Changing an antibody Fv against UPF0178 protein DCR13_04170

The target was UPF0178 protein DCR13_04170 from Gammaproteobacteria: MIIWVDADACPKPIKAILIRNAQKRHIDTYFIANHSVSLPPSTFLKKYQVAQGFDMADNAILQRLQAGDILVSQDIPLAAEAITIGAQVITPRGERYTEDNIAMALSQRNAMTALRDLGVVTGGVKAFSQIDSKRFADNLTLLFNQHQL

The starting Fv, numbered sequentially along each chain, was: VH: DVQLQESGPSLVKPSQTLSLTCSVTGDSKNFAMWSWIRKFPGNRLEYMGYVTSGGLTRYNPSLKSRISITRDTSKNQYYLDLNSVTTEDTATYYCANFNKGYWGQGTLVTVSA VL: DIVLTQSPATLSVTPGNSVSLSCRASQSIVDDLHWYQQKSHESPRLLIKYASTLVSGIPSRFSGSGSGTDFTLSINSVETEDFGMYFCQQLINFPSTFGGGTKLEIK

This is the structural model for those sequences.
């Protein structure tokens, strides 16, 4: 099992949770970003810096991702592909994407993108909070417990 | 096991479109990404691009205006179109899945008048 | 693009002897280096993935080492079926790139 992290959109509290769990549980964790990611020394923490450009991190992740790995990302199209491979997906806000919900999530995202392109809907996302960090930590722990069988 | 097989014409005239099909048979569960690669005379390999089962594409910038990669997931087939070919496009063309390390046998395409 | 430089271009060896093939990347690719064998008229065969992980079904006389920019494929006690082309690939930094290859031939 490897954890793949889309680090370009990973909040500091989530990075900290991932670092602690990688070291505690001895799980190889790869941080993929278009910038240098600061990590403590560890054989379980690895970073790949990709070139700047649209979808460079997604390409790097999809090329190596295997069934049974965990993907940490908010990118819904990437999550859909990861689920096809047989990986588990959790967002930085702690949401799980699965075969059961990914089609709806992708349809919703495409519909919202189309509405924004037409100028009908504008607005940002909610600010990242302690509730998000707790949900992420709790759901990440549940994923690990499922693999400890 | 999974088998990949390239098919299409072995001879294409300059300025035409090279069109190839990758047919995938066997258990392709957990395969999401399909790449096209070509090997030139002299053994130089060039990565051309990929399509995913979900329809995401990415192309080598060296080919961006000439290449299109598409798919038909109901037929388990993946297609390469390379427009406006020249004799420099003469190569053996492969389809592959790199997550599992599977390659097709390759098909030689010669571009000549 | 990441350039992979393989050396030597040709390596002549007597069966039973051991050899090492080199692949050098123009910038660090961490462990994203994969080794293939290709014999005449055959498709490429993946031998080693991620610098050092032997693919299931590949003989244990093959091994890989290295990280960052310098990588080595080793063949301990070369057998007659090992002659052919060997090339390296990096995958994660788009576009994927390949080395120029090393031809392993009988001495």
């Amino acid at each position: 099992m490897i954890i793949w992290v889309d680090a370009d959109a990973c909040p500091k509290p989530i990075k900290a949770i991932l670092i602690r769990n990688a070291q505690k549980r001895h799980i190889d964790t790869y941080f993929i970003a278009n910038h240098s990611v600061s990590l403590p020394p560890s054989t379980f923490l690895k970073k790949y810096q990709v070139a700047q450009g649209f979808d460079m991190a997604d390409n790097a992740i999809l090329q190596r991702l295997q069934a049974g790995d965990i993907l940490v990302s908010q990118d819904i199209p990437l999550a859909a592909e990861a689920i096809t491979i047989g990986a588990q997906v959790i967002t930085p806000r702690g949401e799980r994407y699965t075969e059961d919900n990914i089609a709806m999530a992708l349809s919703q995202r495409n519909a919202m993108t189309a509405l924004r392109d037409l100028g009908v809907v504008t607005g940002g996302v909610k600010a990242f909070s302690q509730i998000d960090s707790k949900r992420f930590a709790d759901n990440l722990t549940l994923l690990f417990n499922q693999h400890q069988l | 096991d999974v088998q990949l097989q390239e098919s299409g014409p072995s001879l294409v005239k300059p300025s035409q479109t090279l069109s190839l099909t990758c047919s995938v048979t066997g258990d392709s569960k957990n395969f999401a990404m399909w790449s096209w690669i070509r090997k030139f005379p002299g053994n130089r390999l060039e990565y051309m691009g990929y399509v995913t089962s979900g329809g995401l594409t990415r192309y080598n910038p060296s080919l961006k205006s000439r290449i299109s990669i598409t798919r038909d997931t109901s037929k388990n087939q993946y297609y390469l179109d390379l427009n406006s070919v020249t004799t420099e496009d003469t190569a053996t063309y492969y389809c592959a899945n790199f997550n599992k390390g599977y390659w097709g046998q390759g098909t030689l395409v010669t571009v000549s008048a | 693009d990441i350039v992979l430089t393989q050396s030597p271009a040709t390596l002549s060896v007597t069966p039973g002897n051991s050899v090492s093939l080199s692949c050098r990347a123009s910038q660090s690719i961490v462990d994203d280096l994969h080794w293939y064998q290709q014999k005449s008229h055959e498709s490429p065969r993946l031998l080693i993935k991620y610098a050092s992980t032997l693919v299931s079904g590949i003989p244990s006389r093959f091994s890989g080492s290295g990280s960052g920019t310098d990588f080595t494929l080793s063949i301990n006690s070369v057998e007659t079926e090992d002659f052919g082309m060997y090339f390296c690939q990096q995958l994660i930094n788009f576009p994927s790139t390949f080395g120029g290859g090393t031809k392993l031939e009988i001495k």

Every structure and effect on binding described here was computed, not measured.

The first candidate combined heavy-chain M33I with light-chain I29V+N93Y. Met33 lay against target Leu62 and Gln63, while Ile29 and Asn93 only grazed the target. Predicted affinity was essentially unchanged, so the starting design remained the baseline. Ile33 kept the same partners, and Tyr93 hydrogen-bonded to the backbone of target Gln49 without any net benefit.

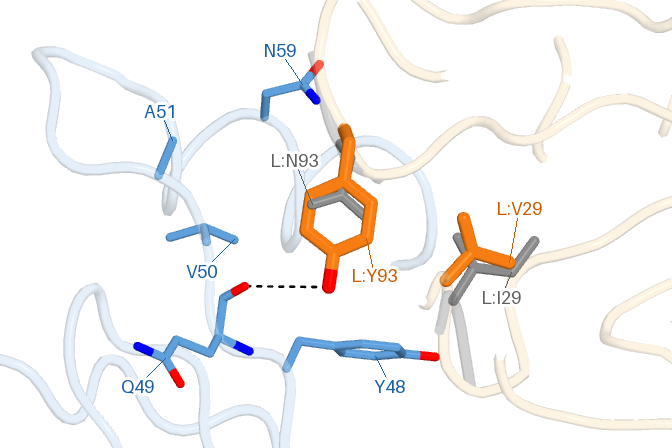
Light-chain N93Y and I29V near target Tyr48, Gln49 and Val50, with old side chains gray, new ones orange and target residues blue. The close-ups each come from a single predicted structure, whose polar contacts are dashed; the discussion ignores those that don't recur across predictions.

Next came heavy-chain F31L+R58Y. Phe31 had no lasting contact, while Arg58 hydrogen-bonded to the target's Phe54 backbone and rested on Met56 and Asn59. The modelled interaction got stronger, and this became the baseline. Tyr58 leaned on target Asp55 and hydrogen-bonded to it. Leu31 made no steady contact, so position 58 was the likelier contributor, though neither change was tested alone.

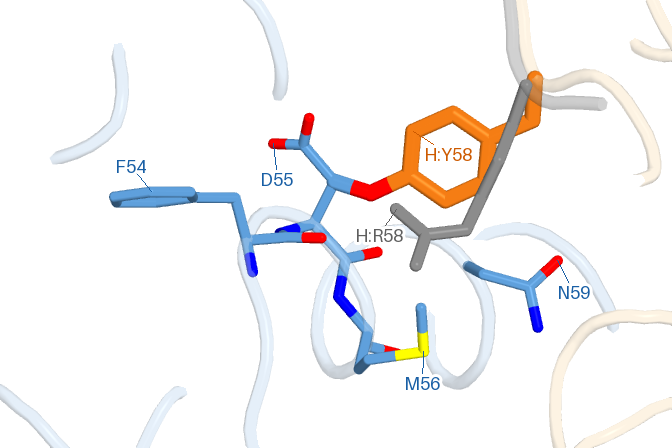
Heavy-chain R58Y beside target Phe54, Asp55, Met56 and Asn59.

Light-chain H34N+L91G replaced a histidine with no regular partner and a leucine touching target Gln63. Predicted binding stayed level, and the baseline stood. Gly91 gave up that contact but kept a backbone hydrogen bond to target Asn59, suggesting that the leucine side chain was dispensable here.

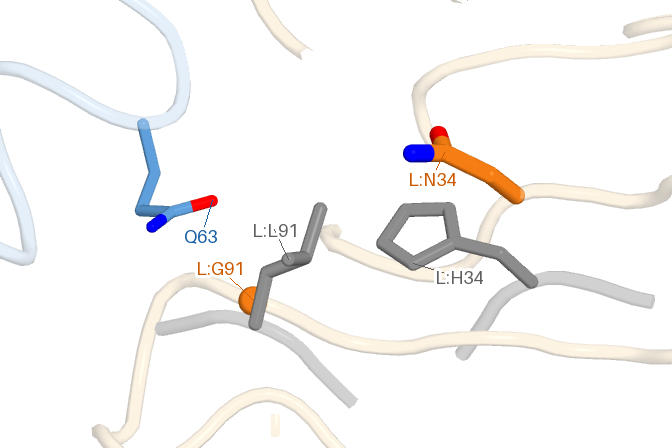
Light-chain L91G and H34N with target Gln63.

In heavy-chain N30F+M33L, Asn30 had hydrogen-bonded to the backbone of target Ile85, and Met33 had touched Leu62 and Gln63. Predicted affinity held steady, and neither change was kept. Phe30 spread over target Ala67, Ile85 and Gly86, perhaps making up for the lost bond, while Leu33 matched methionine's contacts.

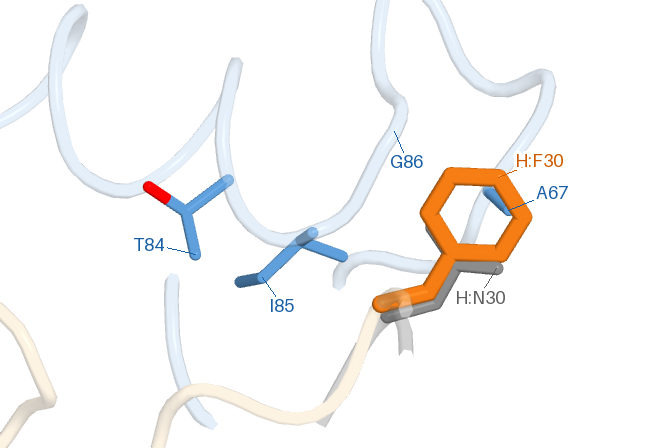
Heavy-chain N30F near target Ala67, Thr84, Ile85 and Gly86.

Heavy-chain G54L was paired with light-chain V30S. The Gly54 backbone had bonded to target Glu81, and Val30 had rested on Tyr48. The pair was predicted to weaken binding and was dropped. Leu54 touched target Ala80, Glu81 and Thr84 but lost the hydrogen bond. That loss, or a small polar serine against the target's Tyr48 ring, may have been the cost.

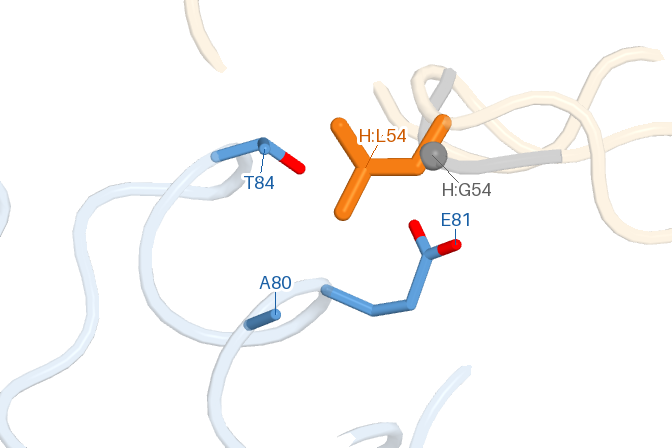
Heavy-chain G54L facing target Ala80, Glu81 and Thr84.

Heavy-chain Y58H+N99F altered the tyrosine bonded to target Asp55 and an asparagine that, in this baseline, only brushed Leu62, Gln63 and Leu65. Predicted affinity decreased sharply, and the candidate was discarded. No reliable pose emerged, leaving no contacts to explain the drop.

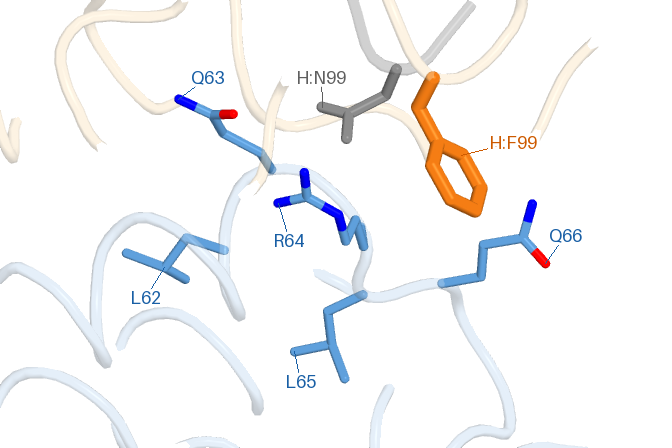
Heavy-chain N99F with target Leu62 through Gln66.

The next candidate joined heavy-chain S28L+L56R to light-chain H34N. Of the old residues, only Leu56 had a steady partner, target Glu81. Predicted binding was stronger, and all three changes entered the baseline. Arg56 formed salt bridges with target Asp55 and Asp58, a plausible gain from placing a positive charge at an acidic patch. Asn34 hydrogen-bonded to target Arg64 and may have helped too, whereas Leu28 found no partner.

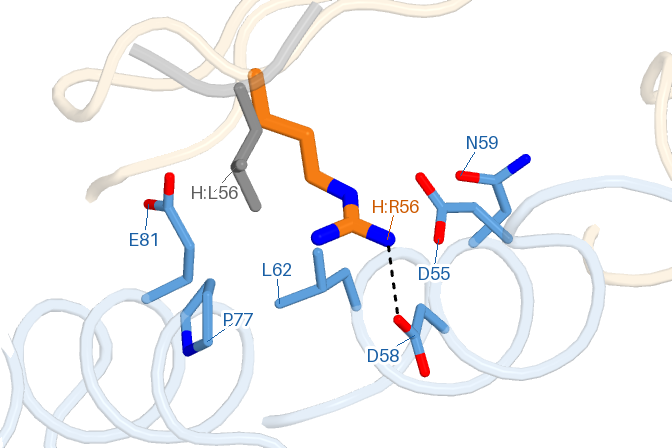
Heavy-chain L56R among target Asp55, Asp58, Leu62 and Glu81.

Heavy-chain Y58F came with light-chain F94Y. Tyr58 now only skimmed target Asn59, and Phe94 sat against Asn59 and Gln63. The modelled interaction got weaker, so the baseline held. Phe58 touched target Asn59, but Tyr94 shifted to Met56, and neighboring binder residues lost contacts with Gln63. Loosening around that glutamine may have been responsible.

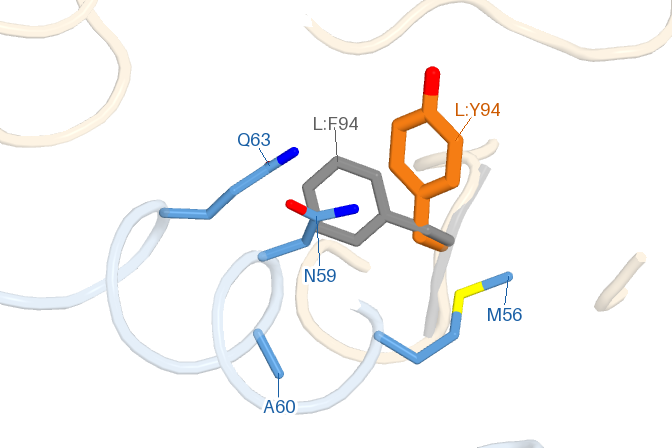
Light-chain F94Y near target Met56, Asn59 and Gln63.

Heavy-chain F98Y was tried with light-chain V30L+Y50F. Phe98 had touched target Gln63, Val30 had met Tyr48, and Tyr50 had covered Ile2, Trp4 and Arg64. By the model, this candidate was far less likely to bind, and it was set aside. Leu30 and Phe50 kept their partners, while Tyr98 eased away from target Gln63 and light-chain Leu91 lost its backbone bond there. These modest shifts did not fully explain so large a drop.

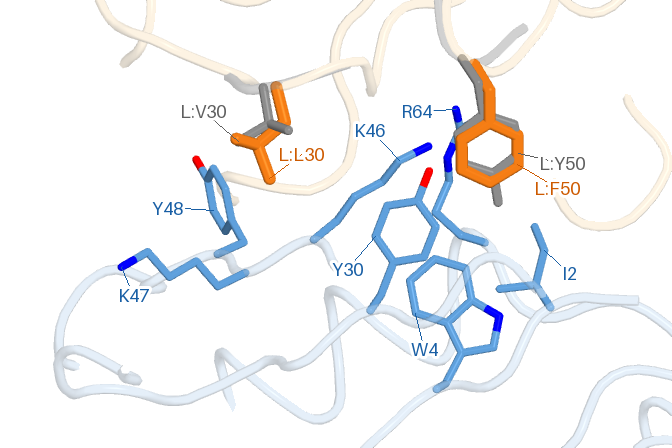
Light-chain Y50F and V30L with target Ile2, Trp4, Tyr30, Tyr48 and Arg64.

Heavy-chain L31Y accompanied light-chain L91A+F94L. Leu31 had grazed target Thr84, Leu91 had engaged Gln63 and Arg64, and Phe94 had touched Asn59 and Gln63. Predicted affinity decreased, and nothing was carried forward. Tyr31 remained peripheral, while both smaller light-chain residues retreated from target Gln63. Since glycine had been tolerated at 91 earlier, position 94 or the combined loss was the more plausible cause.

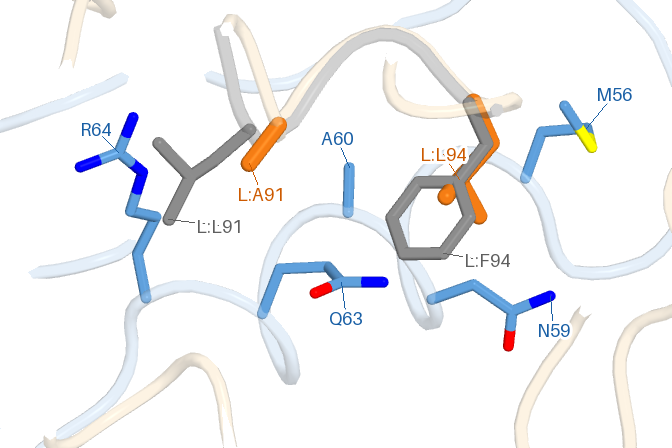
Light-chain F94L and L91A near target Asn59, Gln63 and Arg64.

In heavy-chain S35R+Y58W+N99F, Ser35 and Tyr58 had been marginal contacts, while Asn99 had hydrogen-bonded to the backbone of target Leu62 and Leu65, and through its own backbone to Gln66. Predicted binding was much weaker, leaving the baseline in place. Arg35 bonded to the target's Gln63 backbone, Trp58 found no partner, and Phe99 lay on Gln63 and Arg64 without the old bonds. Both candidates containing N99F fared badly, possibly because a phenyl ring cannot satisfy exposed backbone groups.

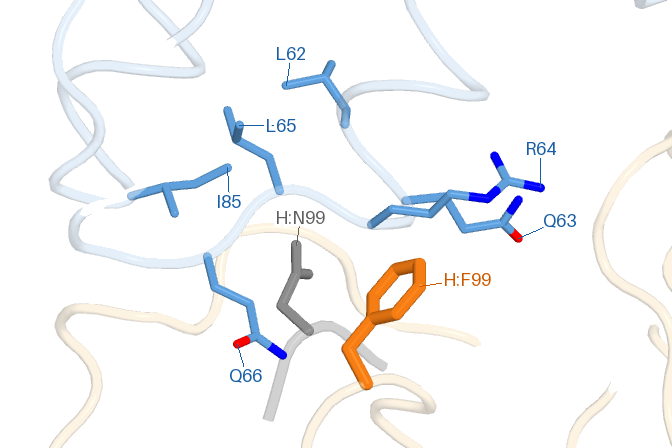
Heavy-chain N99F beside target Leu62 through Gln66.

Heavy-chain L31A+K100R was combined with light-chain D32E+F94L. Leu31 and Lys100 had little or no contact, Asp32 touched target Tyr48 and formed a salt bridge with Arg64, and Phe94 met Asn59 and Gln63. The set was predicted to weaken binding greatly and was not kept. Without a trustworthy pose, the cause remained unclear.

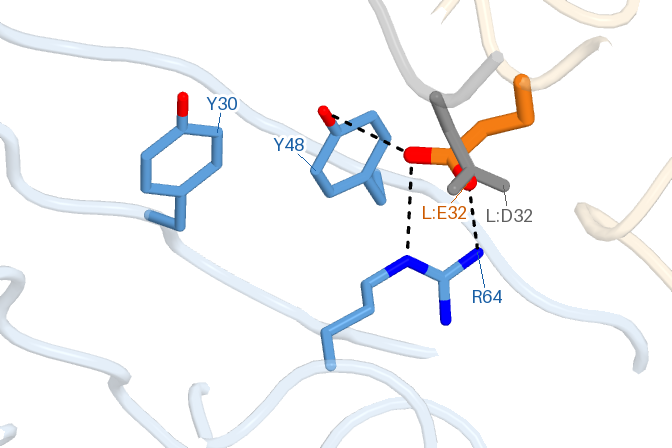
Light-chain D32E near target Tyr30, Tyr48 and Arg64.

Another candidate put heavy-chain Y58E with light-chain K49R+Y50L+I92V. Tyr58 and Lys49 had made glancing contacts, Tyr50 had covered target Ile2, Trp4 and Arg64, and Ile92 had touched Tyr48, Ala60 and Arg64. Predicted affinity increased, making this the baseline. Arg49 hydrogen-bonded to the target's Arg64 backbone and reached Gln66, Leu50 lay on Tyr30 and Arg64, and Val92 retained Tyr48 and Ala60. Glu58 touched target Met56, and heavy-chain Arg56 added a salt bridge to Glu81. Together these apparently outweighed like charges meeting, with Glu58 near target Asp55 and Arg49 near target Arg64.

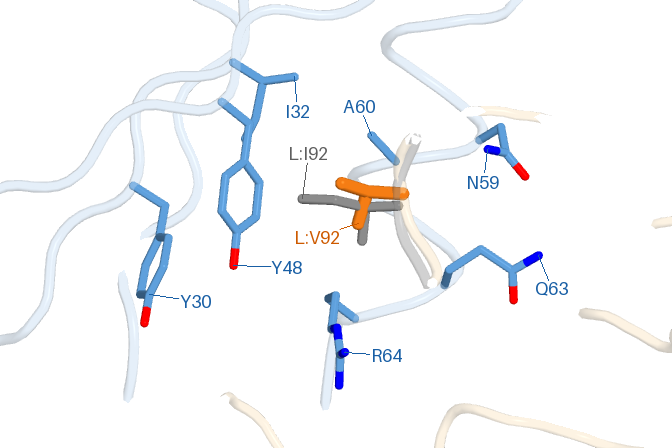
Light-chain I92V with target Tyr48, Ala60 and Arg64.

Heavy-chain Y50F+S53G went in with light-chain D32T+N93E. Tyr50 had rested on target Asn59, Asp32 had paired with Arg64, and Ser53 and Asn93 had scarcely reached the target. The modelled interaction got far weaker, and the baseline stayed. Phe50 kept its contact and Glu93 bonded to target Tyr48, but Thr32 could not form the salt bridge, and heavy-chain Arg56 lost its bridge to Glu81. The missing charge pairs were a likely cause.

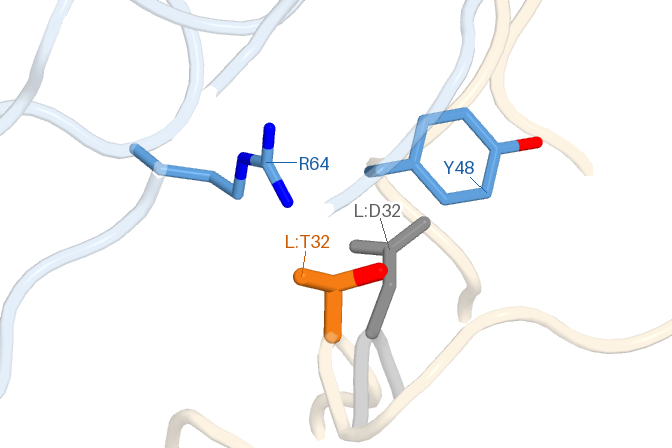
Light-chain D32T beside target Tyr48 and Arg64.

Heavy-chain S35A+F98E was tested with light-chain N34Y+L91K. Ser35 and Phe98 had brushed target Gln63, Asn34 had hydrogen-bonded to Arg64, and Leu91 had touched both. Predicted binding was weaker, so these changes were left out. Glu98 bonded to target Gln63, but Tyr34 lost the bond to Arg64, and Lys91 brought a positive charge near that arginine. Either might have hurt.

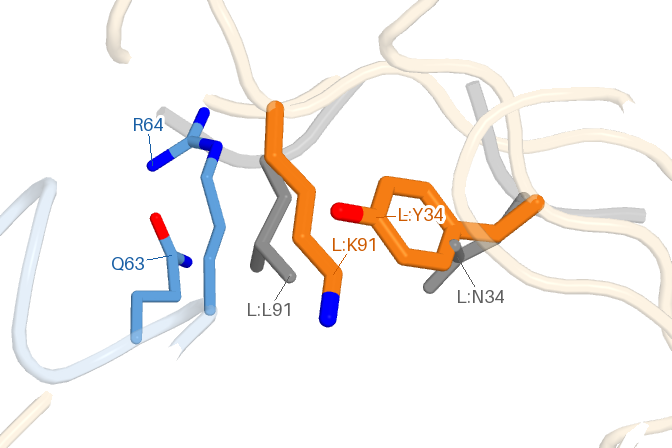
Light-chain L91K and N34Y with target Gln63 and Arg64.

The best design carried heavy-chain S28L+F31L+L56R+R58E and light-chain H34N+K49R+Y50L+I92V. Its modelled interface was confident, and its predicted binding was much stronger than at the start: VH: DVQLQESGPSLVKPSQTLSLTCSVTGDLKNLAMWSWIRKFPGNRLEYMGYVTSGGRTEYNPSLKSRISITRDTSKNQYYLDLNSVTTEDTATYYCANFNKGYWGQGTLVTVSA VL: DIVLTQSPATLSVTPGNSVSLSCRASQSIVDDLNWYQQKSHESPRLLIRLASTLVSGIPSRFSGSGSGTDFTLSINSVETEDFGMYFCQQLVNFPSTFGGGTKLEIK

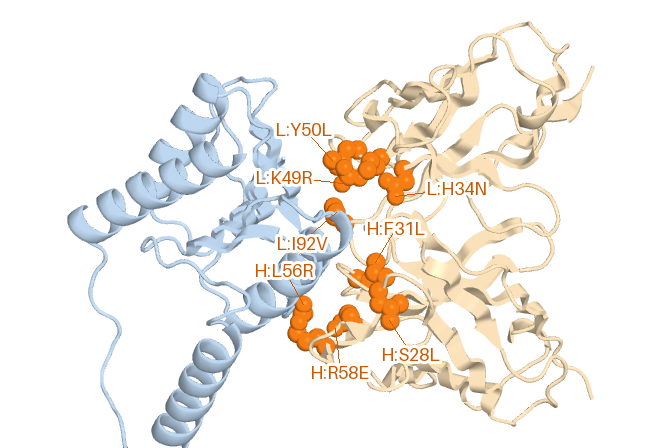
The final complex, with the target pale blue, the binder pale orange and side chains that differ from the start as orange spheres.

Although changes always came in groups, the predictions favored a recognizable pattern. On the heavy chain, they favored arginine at 56 for the target's acidic Asp55, Asp58 and Glu81, and asparagine at 99 for the backbone around Leu62 and Leu65. Hydrophobic methionine, isoleucine or leucine all served at 33, against target Leu62 and Gln63, while 58 showed no simple rule.

On the light chain, they favored surrounding target Arg64 with a short acidic aspartate at 32, a hydrogen-bonding asparagine at 34, arginine at 49 and leucine at 50. Valines at 30 and 92 suited target Tyr48, with phenylalanine at 94 near Met56. The models argued against phenylalanine at heavy-chain 99, replacing light-chain Asp32 or Phe94, and counting on an added contact to pay for a lost hydrogen bond or salt bridge.